# Editing a nanobody against a Gluconacetobacter histidine kinase

The target is a histidine kinase from Gluconacetobacter, possibly just one domain of it.

Target sequence: MTDKTESNDAESSAGAHRTRRVLHDVRGLLSPAVLMADKLTTHPDPQVRDAAECILNAVEQAVGRLKDLVPQPEPG

Starting nanobody, numbered sequentially along the chain: DVQLVESGGGLVHPGGSLRLSCAASGRTSSIAGIGWFRQAPGKDREFVAAIRFSVELPYYADSVQGRFTISRDNDKNSVYLQMNSLKPEDTAVYYCAAVLNPARLLRGEKYDYWGRGTQVTVSS

In silico complex, binder last:
């Protein structure tokens, strides 16, 4: 367990880097869907606007939860 | 609960560049995005650019596409508008604004908090 702790610190740094990369990739995969949903927020049909709002809120919450996995903000 | 302060405006010759800053303070964790808007004398306020914080997705008005770039500081308290290839028609007071509802990023009338504005003048 103690040896694993030191290995986990190095792996945690590598794991944080991988997690940040996965977050970047997921945000890139979501971007076209967010773009489409954003356009629909001005649709004349209120049922379409409501659906777009639901999608955007869900994506915001999901990304927020993914960001919670990263130990610190991405370095600039 | 959110305060926004614009800076970086000024006088520049046509073809020049300016970088506007929007510094946010207060309850900034509730912000879903920041947009830039501008108002020239005698005209309606118009959308310039916005950035969604969650996926850092930028949006631009057609009139500025390819010339302006919106970006966000890693500390997440500042948003920038890099304005290149400036034209006299870009002359306006520029406002930054924050939207709390993520579904309202492209609804300029639905932005919740507004800065006081910074003047940009493009003139010989």
């Amino acid at each position: 367990m103690t040896d694993k702790t030191e290995s986990n610190d190095a792996e945690s740094s590598a794991g944080a880097h991988r997690t940040r990369r996965v977050l970047h990739d997921v945000r890139g995969l979501l971007s076209p869907a967010v773009l489409m949903a954003d356009k629909l927020t001005t649709h004349p049909d209120p049922q379409v606007r409501d659906a777009a709002e639901c999608i955007l809120n869900a994506v915001e919450q999901a990304v927020g939860r993914l960001k919670d996995l990263v130990p610190q903000p991405e370095p600039g | 609960d959110v305060q926004l302060v614009e800076s970086g405006g000024g006088l520049v010759h046509p073809g020049g560049s300016l970088r506007l800053s929007c510094a946010a303070s207060g309850r900034t964790s509730s912000i879903a995005g920041i947009g830039w808007f501008r108002q020239a004398p005698g005209k309606d306020r118009e959308f310039v650019a916005a950035i969604r914080f969650s996926v850092e997705l930028p949006y631009y008005a057609d009139s500025v596409q390819g010339r302006f770039t919106i970006s966000r500081d890693n500390d997440k308290n500042s948003v920038y508008l890099q304005m290149n290839s400036l034209k006299p028609e870009d002359t306006a007071v520029y406002y930054c604004a924050a939207v709390l509802n993520p579904a309202r990023l492209l609804r300029g009338e639905k932005y919740d908090y507004w800065g006081r504005g910074t003047q940009v003048t493009v003139s010989s």

All structures and effects described here come from computation, and none was measured by experiment.

## CDR2 and CDR3 against the target's helices

The first variant combined L57R in CDR2 with L106Q in CDR3. The binder's Leu57 had rested against the target's Val34 and Leu35, and its Leu106 against the target's Asp38. The pair was predicted to weaken binding severely, and no reliable complex emerged. A charged arginine plausibly suited the hydrophobic patch poorly, though either edit could have been responsible.

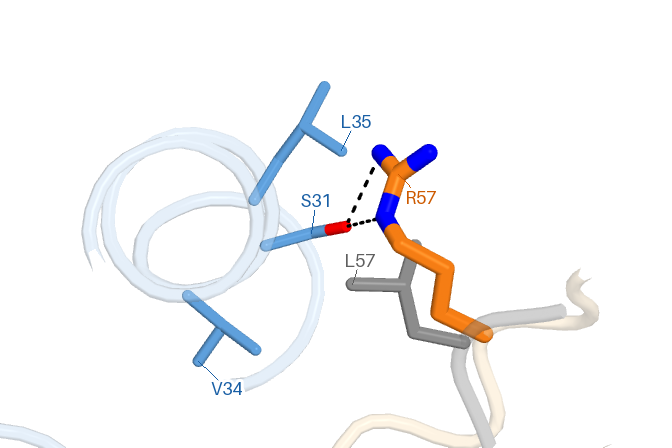
L57R, with the old side chain in gray, the new one in orange, and target residues Ser31, Val34 and Leu35 in blue. Dashes in these pictures mark polar contacts in a single prediction; the text goes by what most predictions agree on, which may be fewer bonds.

Next came V55M and R104Q. The binder's Val55 had touched the target's Arg27 and Val34, while its Arg104 only grazed the target's Glu53. By prediction, this variant may well bind more tightly than the starting nanobody, and it became the working design. Met55 kept valine's partners and also reached the target's Leu30 and Ser31, while Gln104 hydrogen-bonded to Glu53. The longer, flexible methionine probably covered more of the helix, but either edit may have helped.

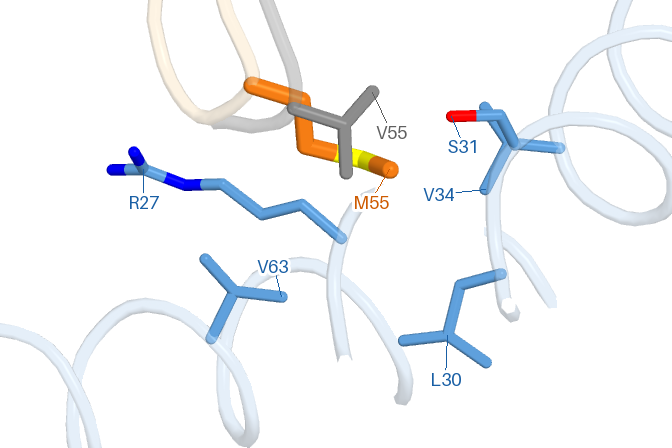
V55M among target residues Arg27, Leu30, Ser31 and Val34.

## CDR3 around the target's Glu53 and Leu56

A103G removed the binder methyl group that lay against the target's Glu53 and Leu56. The edit was predicted to be roughly affinity-neutral and was not kept. Gly103 only brushed those residues and the target's Thr41, suggesting that the methyl had contributed little.

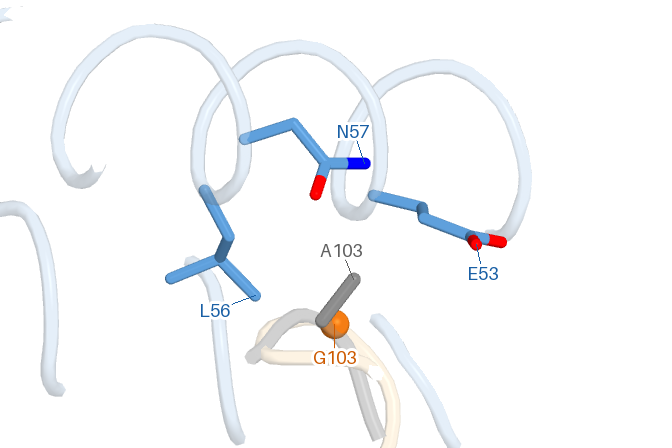
A103G beside target residues Glu53, Leu56 and Asn57.

A103T was then paired with L106M, replacing the binder's alanine against target Glu53 and Leu56 and its leucine against target Asp38. Binding probably improved, according to the prediction, and both edits entered the working design. Thr103 and Met106 touched the same partners as their predecessors. They may have fitted more snugly, but the contacts did not explain the gain or show which edit supplied it.

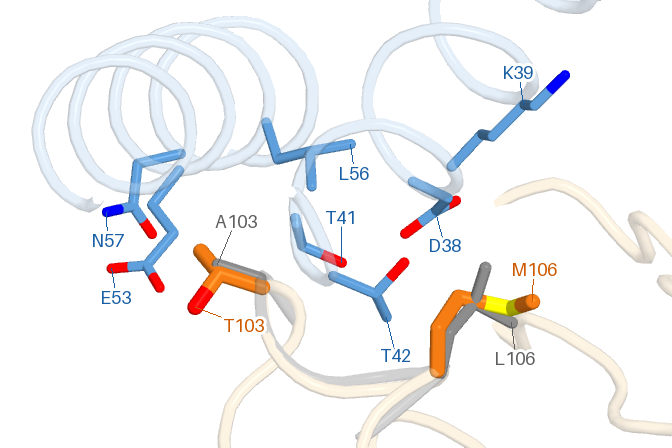
A103T and L106M with target residues Asp38, Glu53 and Leu56.

P102Y and T103S changed neighboring binder residues: Pro102, which leaned on the target's Glu60, and Thr103, which met its Glu53 and Leu56. Bearing these substitutions, the binder was expected to bind far less strongly, so they were dropped. The complex could not be modelled with confidence. Proline restricts the backbone, and a bulky tyrosine in its place may have upset the loop, although the serine could also have contributed.

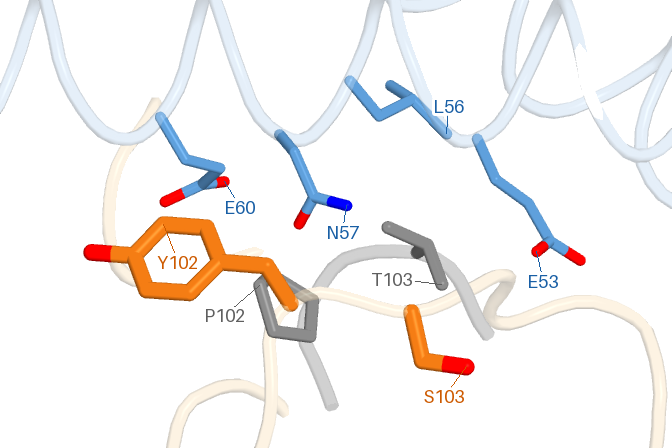
P102Y and T103S, laid onto the earlier design's pose near target residues Glu53, Leu56 and Glu60.

## Both loops around the target's Asp38 and Glu60

Another variant joined R52N to T103I. The binder's Arg52 had lain against the target's Val34 and formed salt bridges with its Asp38 and Glu60, while Thr103 sat on target Glu53 and Leu56. Predicted binding fell sharply, and the working design stood.

Ile103 kept threonine's partners, but Asn52 scarcely reached Glu60. The target's Asp38 also lost its hydrogen bond from binder Tyr59 and its contact with binder Met106. New contacts appeared, including a salt bridge from binder Glu56 to target Arg27 and a touch between binder Gln104 and target Thr41. Losing a long, positive side chain between two acids was the likeliest cause, though it was not tested alone.

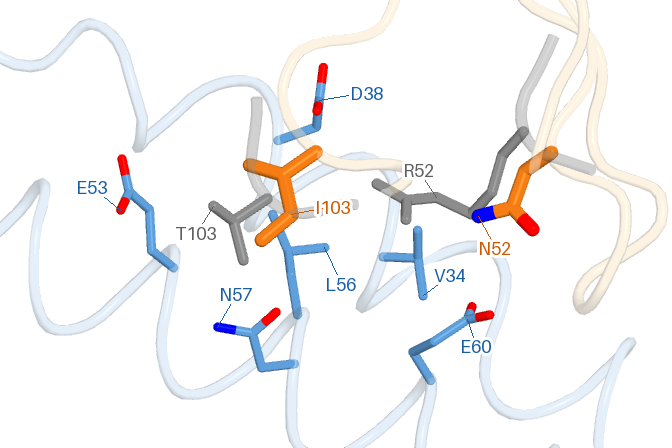
R52N and T103I with target residues Val34, Asp38, Glu53, Leu56 and Glu60.

L57I and Y59H both altered CDR2. The binder's Leu57 had covered target Ser31, Val34 and Leu35, and its Tyr59 had touched target Leu35 and Asp38, hydrogen-bonding to the latter. These edits were predicted to leave binding about as it was, and were not adopted. Ile57 lost touch with Leu35, while His59 preserved tyrosine's contacts and the hydrogen bond. Keeping similar chemistry at both sites apparently sufficed.

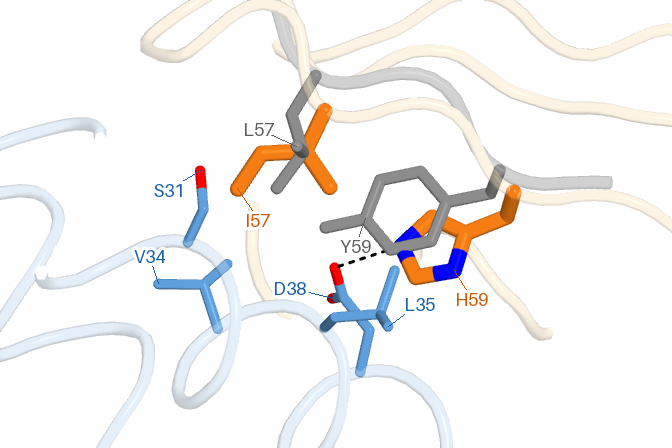
L57I and Y59H facing target residues Ser31, Val34, Leu35 and Asp38.

P102L replaced only the binder's proline beside target Glu60. Taken alone, this variant may well bind far less tightly than the working design, the modelling suggested, and it was set aside. No dependable binding arrangement was found. With tyrosine and leucine both faring badly here, proline's compact shape or its hold on the backbone probably mattered.

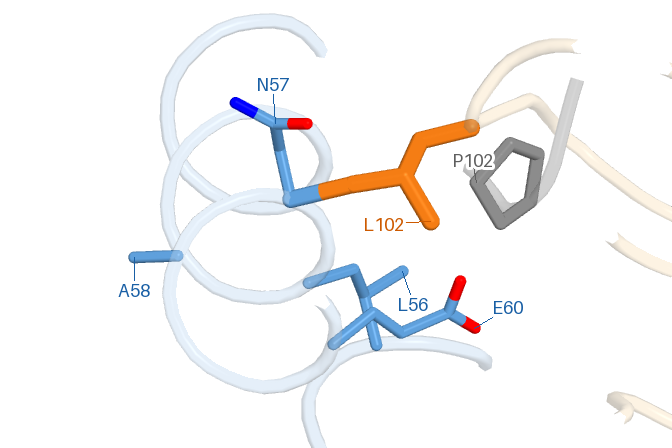
P102L near target residues Leu56, Asn57 and Glu60.

M106L and R107M were tried together. The binder's Met106 had rested on target Asp38, and its Arg107 sat close to the target's Arg49, a like charge. The variant was classed as affinity-reducing in the prediction and was not retained. Leu106 still met Asp38 and Met107 touched target Thr41, but the hydrogen bond from binder Gln104 to target Glu53 disappeared. That loss, or a poorer fit by leucine, may have outweighed any relief of repulsion.

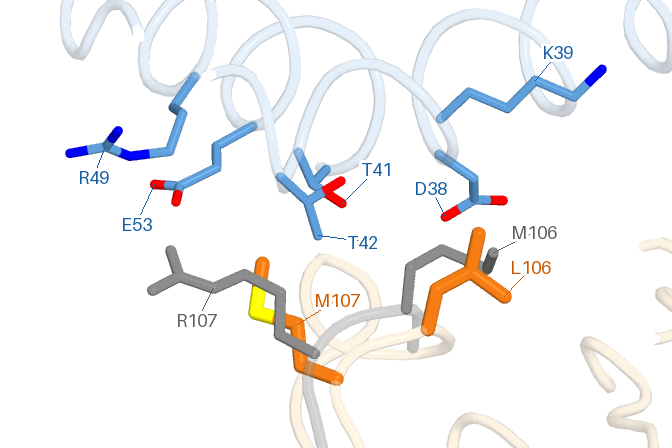
M106L and R107M with target residues Asp38, Thr41, Arg49 and Glu53.

## CDR2 along the target's Arg27 to Val34 stretch

M55Y and T103H put aromatic rings into both loops. The binder's Met55 had spanned target Arg27, Leu30, Ser31 and Val34, and its Thr103 had met target Glu53 and Leu56. Modelled binding deteriorated greatly, and neither edit was kept. The binder's placement became uncertain, perhaps because one or both rings were too bulky for their sites.

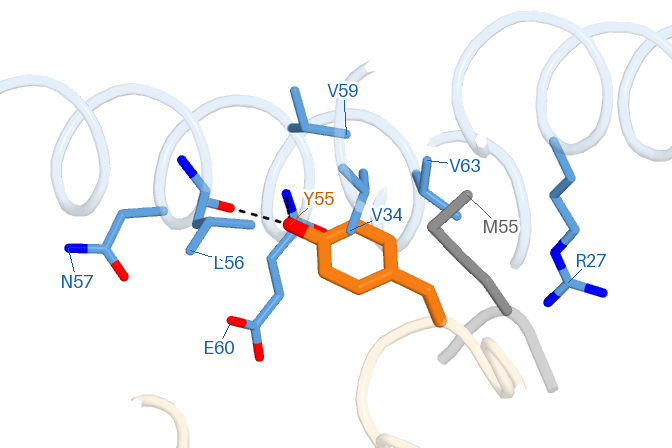
M55Y with target residues Arg27, Val34, Glu60 and Val63.

M55V and T103A returned those same binder positions, on target Arg27 to Val34 and on target Glu53 and Leu56, to their starting residues. So substituted, the binder was computed to bind much less strongly, and the working design stayed. Val55 no longer reached Leu30 or Ser31, and Ala103 lost Leu56. The target's Arg27 gained a backbone hydrogen bond with binder Phe53 and a salt bridge with binder Glu56, but these apparently could not offset the thinner packing.

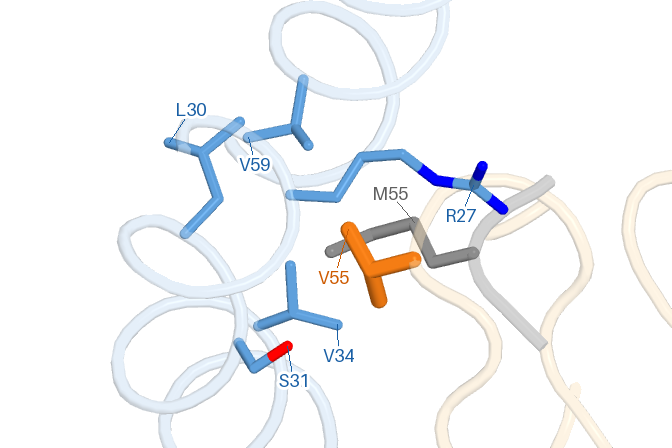
M55V beside target residues Arg27, Leu30, Ser31 and Val34.

M55Q came with Y59F, changing the binder's methionine along target Arg27 to Val34 and its tyrosine on target Leu35 and Asp38. Binding was tentatively predicted to drop steeply, so the pair was discarded. No trustworthy structure resulted. Glutamine brings a polar amide to a partly hydrophobic surface, and phenylalanine lacks the hydroxyl that bonded to Asp38, so either could have hurt.

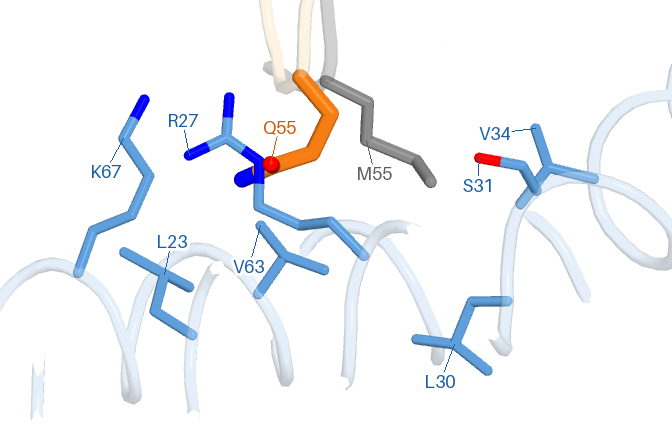
M55Q, laid onto the earlier design's pose near target residues Arg27, Leu30, Ser31 and Val34.

S54I was combined with M55V. The binder's Ser54 had made a backbone hydrogen bond with target Arg27 and another hydrogen bond with target Glu60, next to Met55 on its stretch of helix. The edits were predicted to weaken binding and were left behind. Ile54 kept the backbone bond and touched target Glu60 and Val63, but could not hydrogen-bond to the acid. Val55 contacted only Arg27. Both losses plausibly counted.

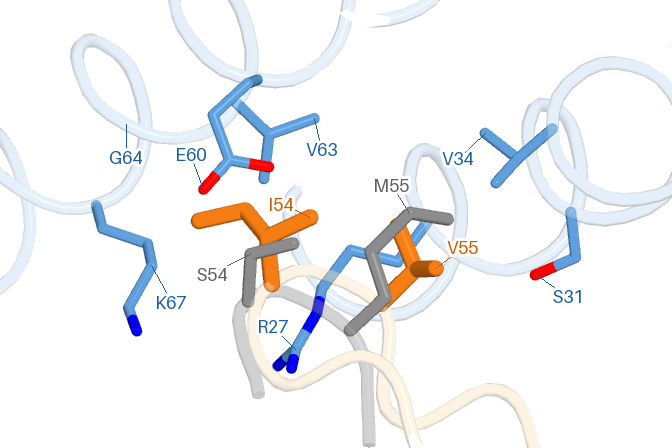
S54I and M55V with target residues Arg27, Val34, Glu60 and Val63.

## CDR3 beside the target's Glu53 and Asn57

T103Y enlarged the binder residue lying on target Glu53 and Leu56. On its own, this edit was expected to make binding far looser than in the working design, and it was not kept. Yet Tyr103 held both contacts and added a hydrogen bond to target Asn57. The contacts did not explain the drop, though the large ring may have strained the fit.

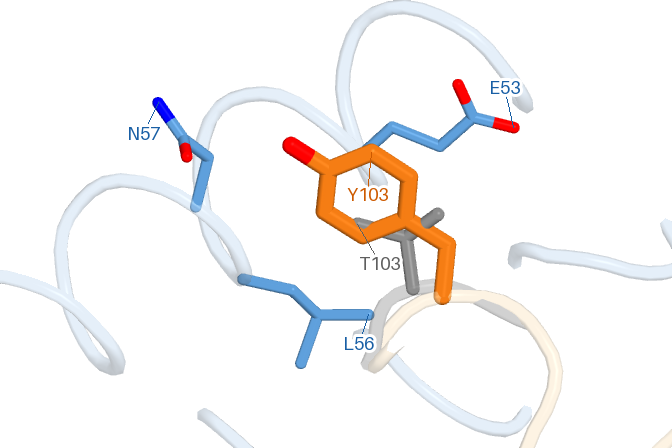
T103Y against target residues Glu53, Leu56 and Asn57.

T103S was next paired with E109L. The binder's Thr103 had touched target Glu53 and Leu56, whereas its Glu109 had no lasting contact with the target. The prediction classed the pair as affinity-reducing, leaving the working design in place. Ser103 kept the same partners and Leu109 made no stable contact, but binder Tyr59 lost its hold on target Leu35 and Asp38, hydrogen bond included. Either edit may have shifted how the binder sat.

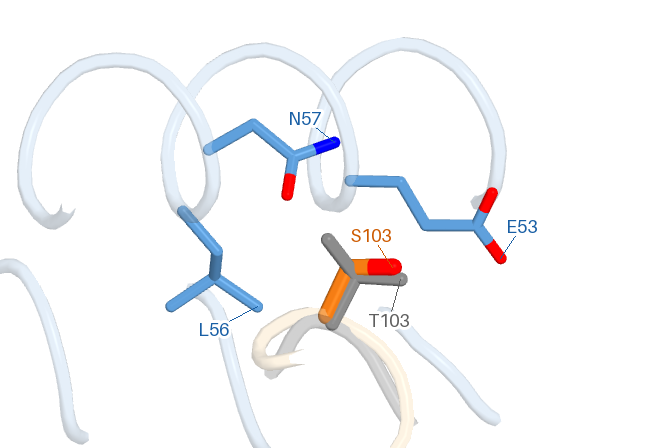
T103S next to target residues Glu53, Leu56 and Asn57.

T103D swapped the binder's threonine on target Glu53 and Leu56 for an acid. Binding probably deteriorated, going by the model, and threonine stayed. Asp103 retained both contacts and hydrogen-bonded to target Asn57, but it placed a negative charge close to Glu53. Repulsion likely outweighed the new bond.

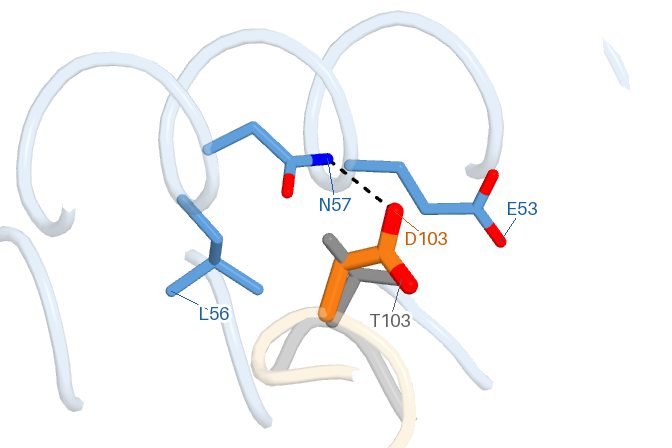
T103D alongside target residues Glu53, Leu56 and Asn57.

## CDR2 over the target's Val34, Leu35 and Asp38

M55E and Y59W replaced the binder's methionine across target Arg27 to Val34 and its tyrosine on target Leu35 and Asp38. Carrying both, the binder was predicted to bind far less strongly, and they went no further. The model gave no convincing complex. Although glutamate might pair with Arg27, it would also bring charge near Leu30 and Val34, and tryptophan may have crowded its own site.

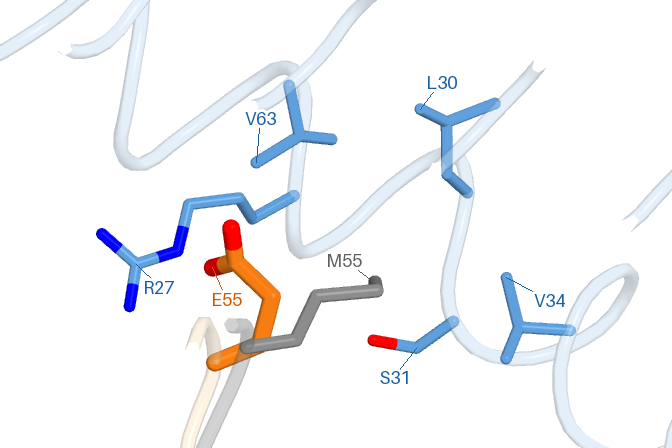
M55E, laid onto the earlier design's pose near target residues Arg27, Leu30, Ser31 and Val34.

Y59N exchanged the binder's tyrosine, which touched target Leu35 and Asp38 and hydrogen-bonded to the latter, for a small amide. Binding was tentatively predicted to improve, and the edit joined the working design. Asn59 kept the Leu35 contact and the hydrogen bond without otherwise pressing against Asp38. The ring was evidently dispensable, and a compact donor may have made the bond more comfortably.

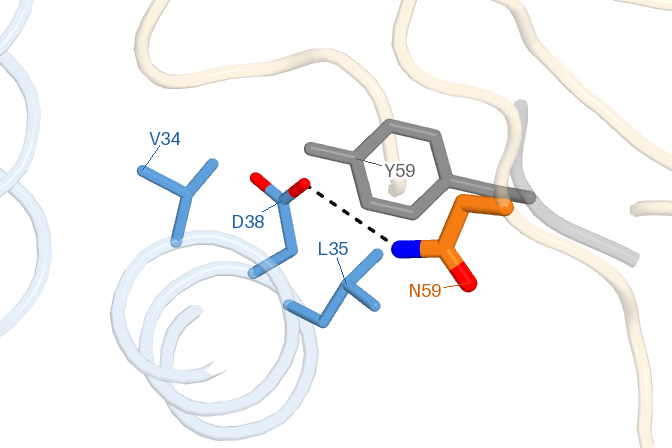
Y59N facing target residues Val34, Leu35 and Asp38.

L57W placed a large ring where the binder's leucine covered target Ser31, Val34 and Leu35. It was predicted to weaken binding greatly, and leucine was retained. Trp57 touched only Ser31, suggesting that it was too big to settle against the hydrophobic Val34 and Leu35.

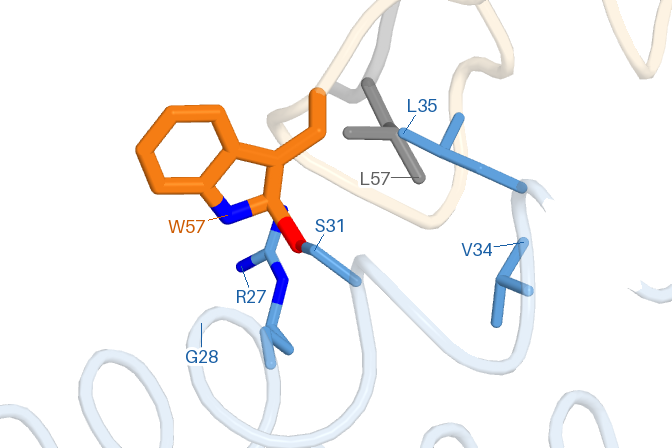
L57W near target residues Ser31, Val34 and Leu35.

## What this target wants from a binder

The best design overall carried V55M, Y59N, A103T, R104Q and L106M. It was predicted to bind far better than the starting nanobody, with a confidently modelled interface.

Final sequence: DVQLVESGGGLVHPGGSLRLSCAASGRTSSIAGIGWFRQAPGKDREFVAAIRFSMELPNYADSVQGRFTISRDNDKNSVYLQMNSLKPEDTAVYYCAAVLNPTQLMRGEKYDYWGRGTQVTVSS

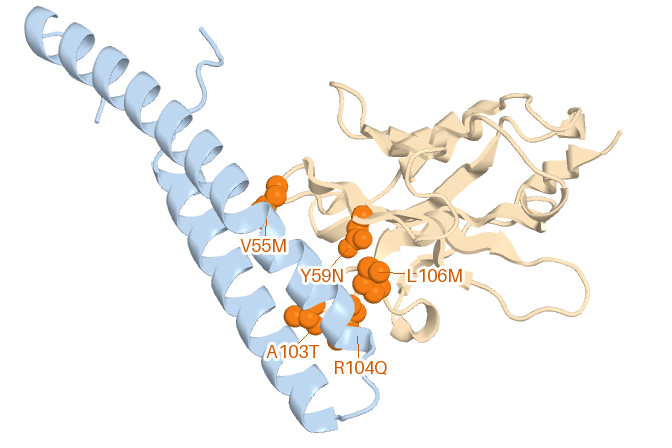
The whole final complex, with the target in pale blue, the binder in pale orange and the side chains that differ from the start as orange spheres.

In CDR2, the predictions favor aliphatic side chains on the target's hydrophobic stretch: methionine at binder position 55, reaching from Arg27 to Val34, and leucine or perhaps isoleucine at 57. Around these, they favor polar partners for the target's acids. Binder Arg52 bridged Asp38 and Glu60, while binder Ser54 hydrogen-bonded to Glu60 and, through backbone bonds, to target Arg27 and Lys67. Position 59 appears to need a hydrogen-bond donor for Asp38, with asparagine preferred.

In CDR3, they favor proline at 102, a small uncharged residue such as threonine at 103, glutamine at 104 bonding to target Glu53, and methionine at 106 against target Asp38. Support for Pro102, Leu57 and Asn59, and against tyrosine or aspartate at 103, came from single edits. The other preferences rest on paired edits and are less certain.

The predictions argue against large rings at binder positions 57 and 103, replacing Pro102, and putting an acid beside the target's Glu53. More tentatively, they disfavor losing Arg52, shortening Met55, or making positions 55 and 57 polar or charged. An extra hydrogen bond was not enough to improve predicted binding when the side chain's size or charge seemed ill suited to its site.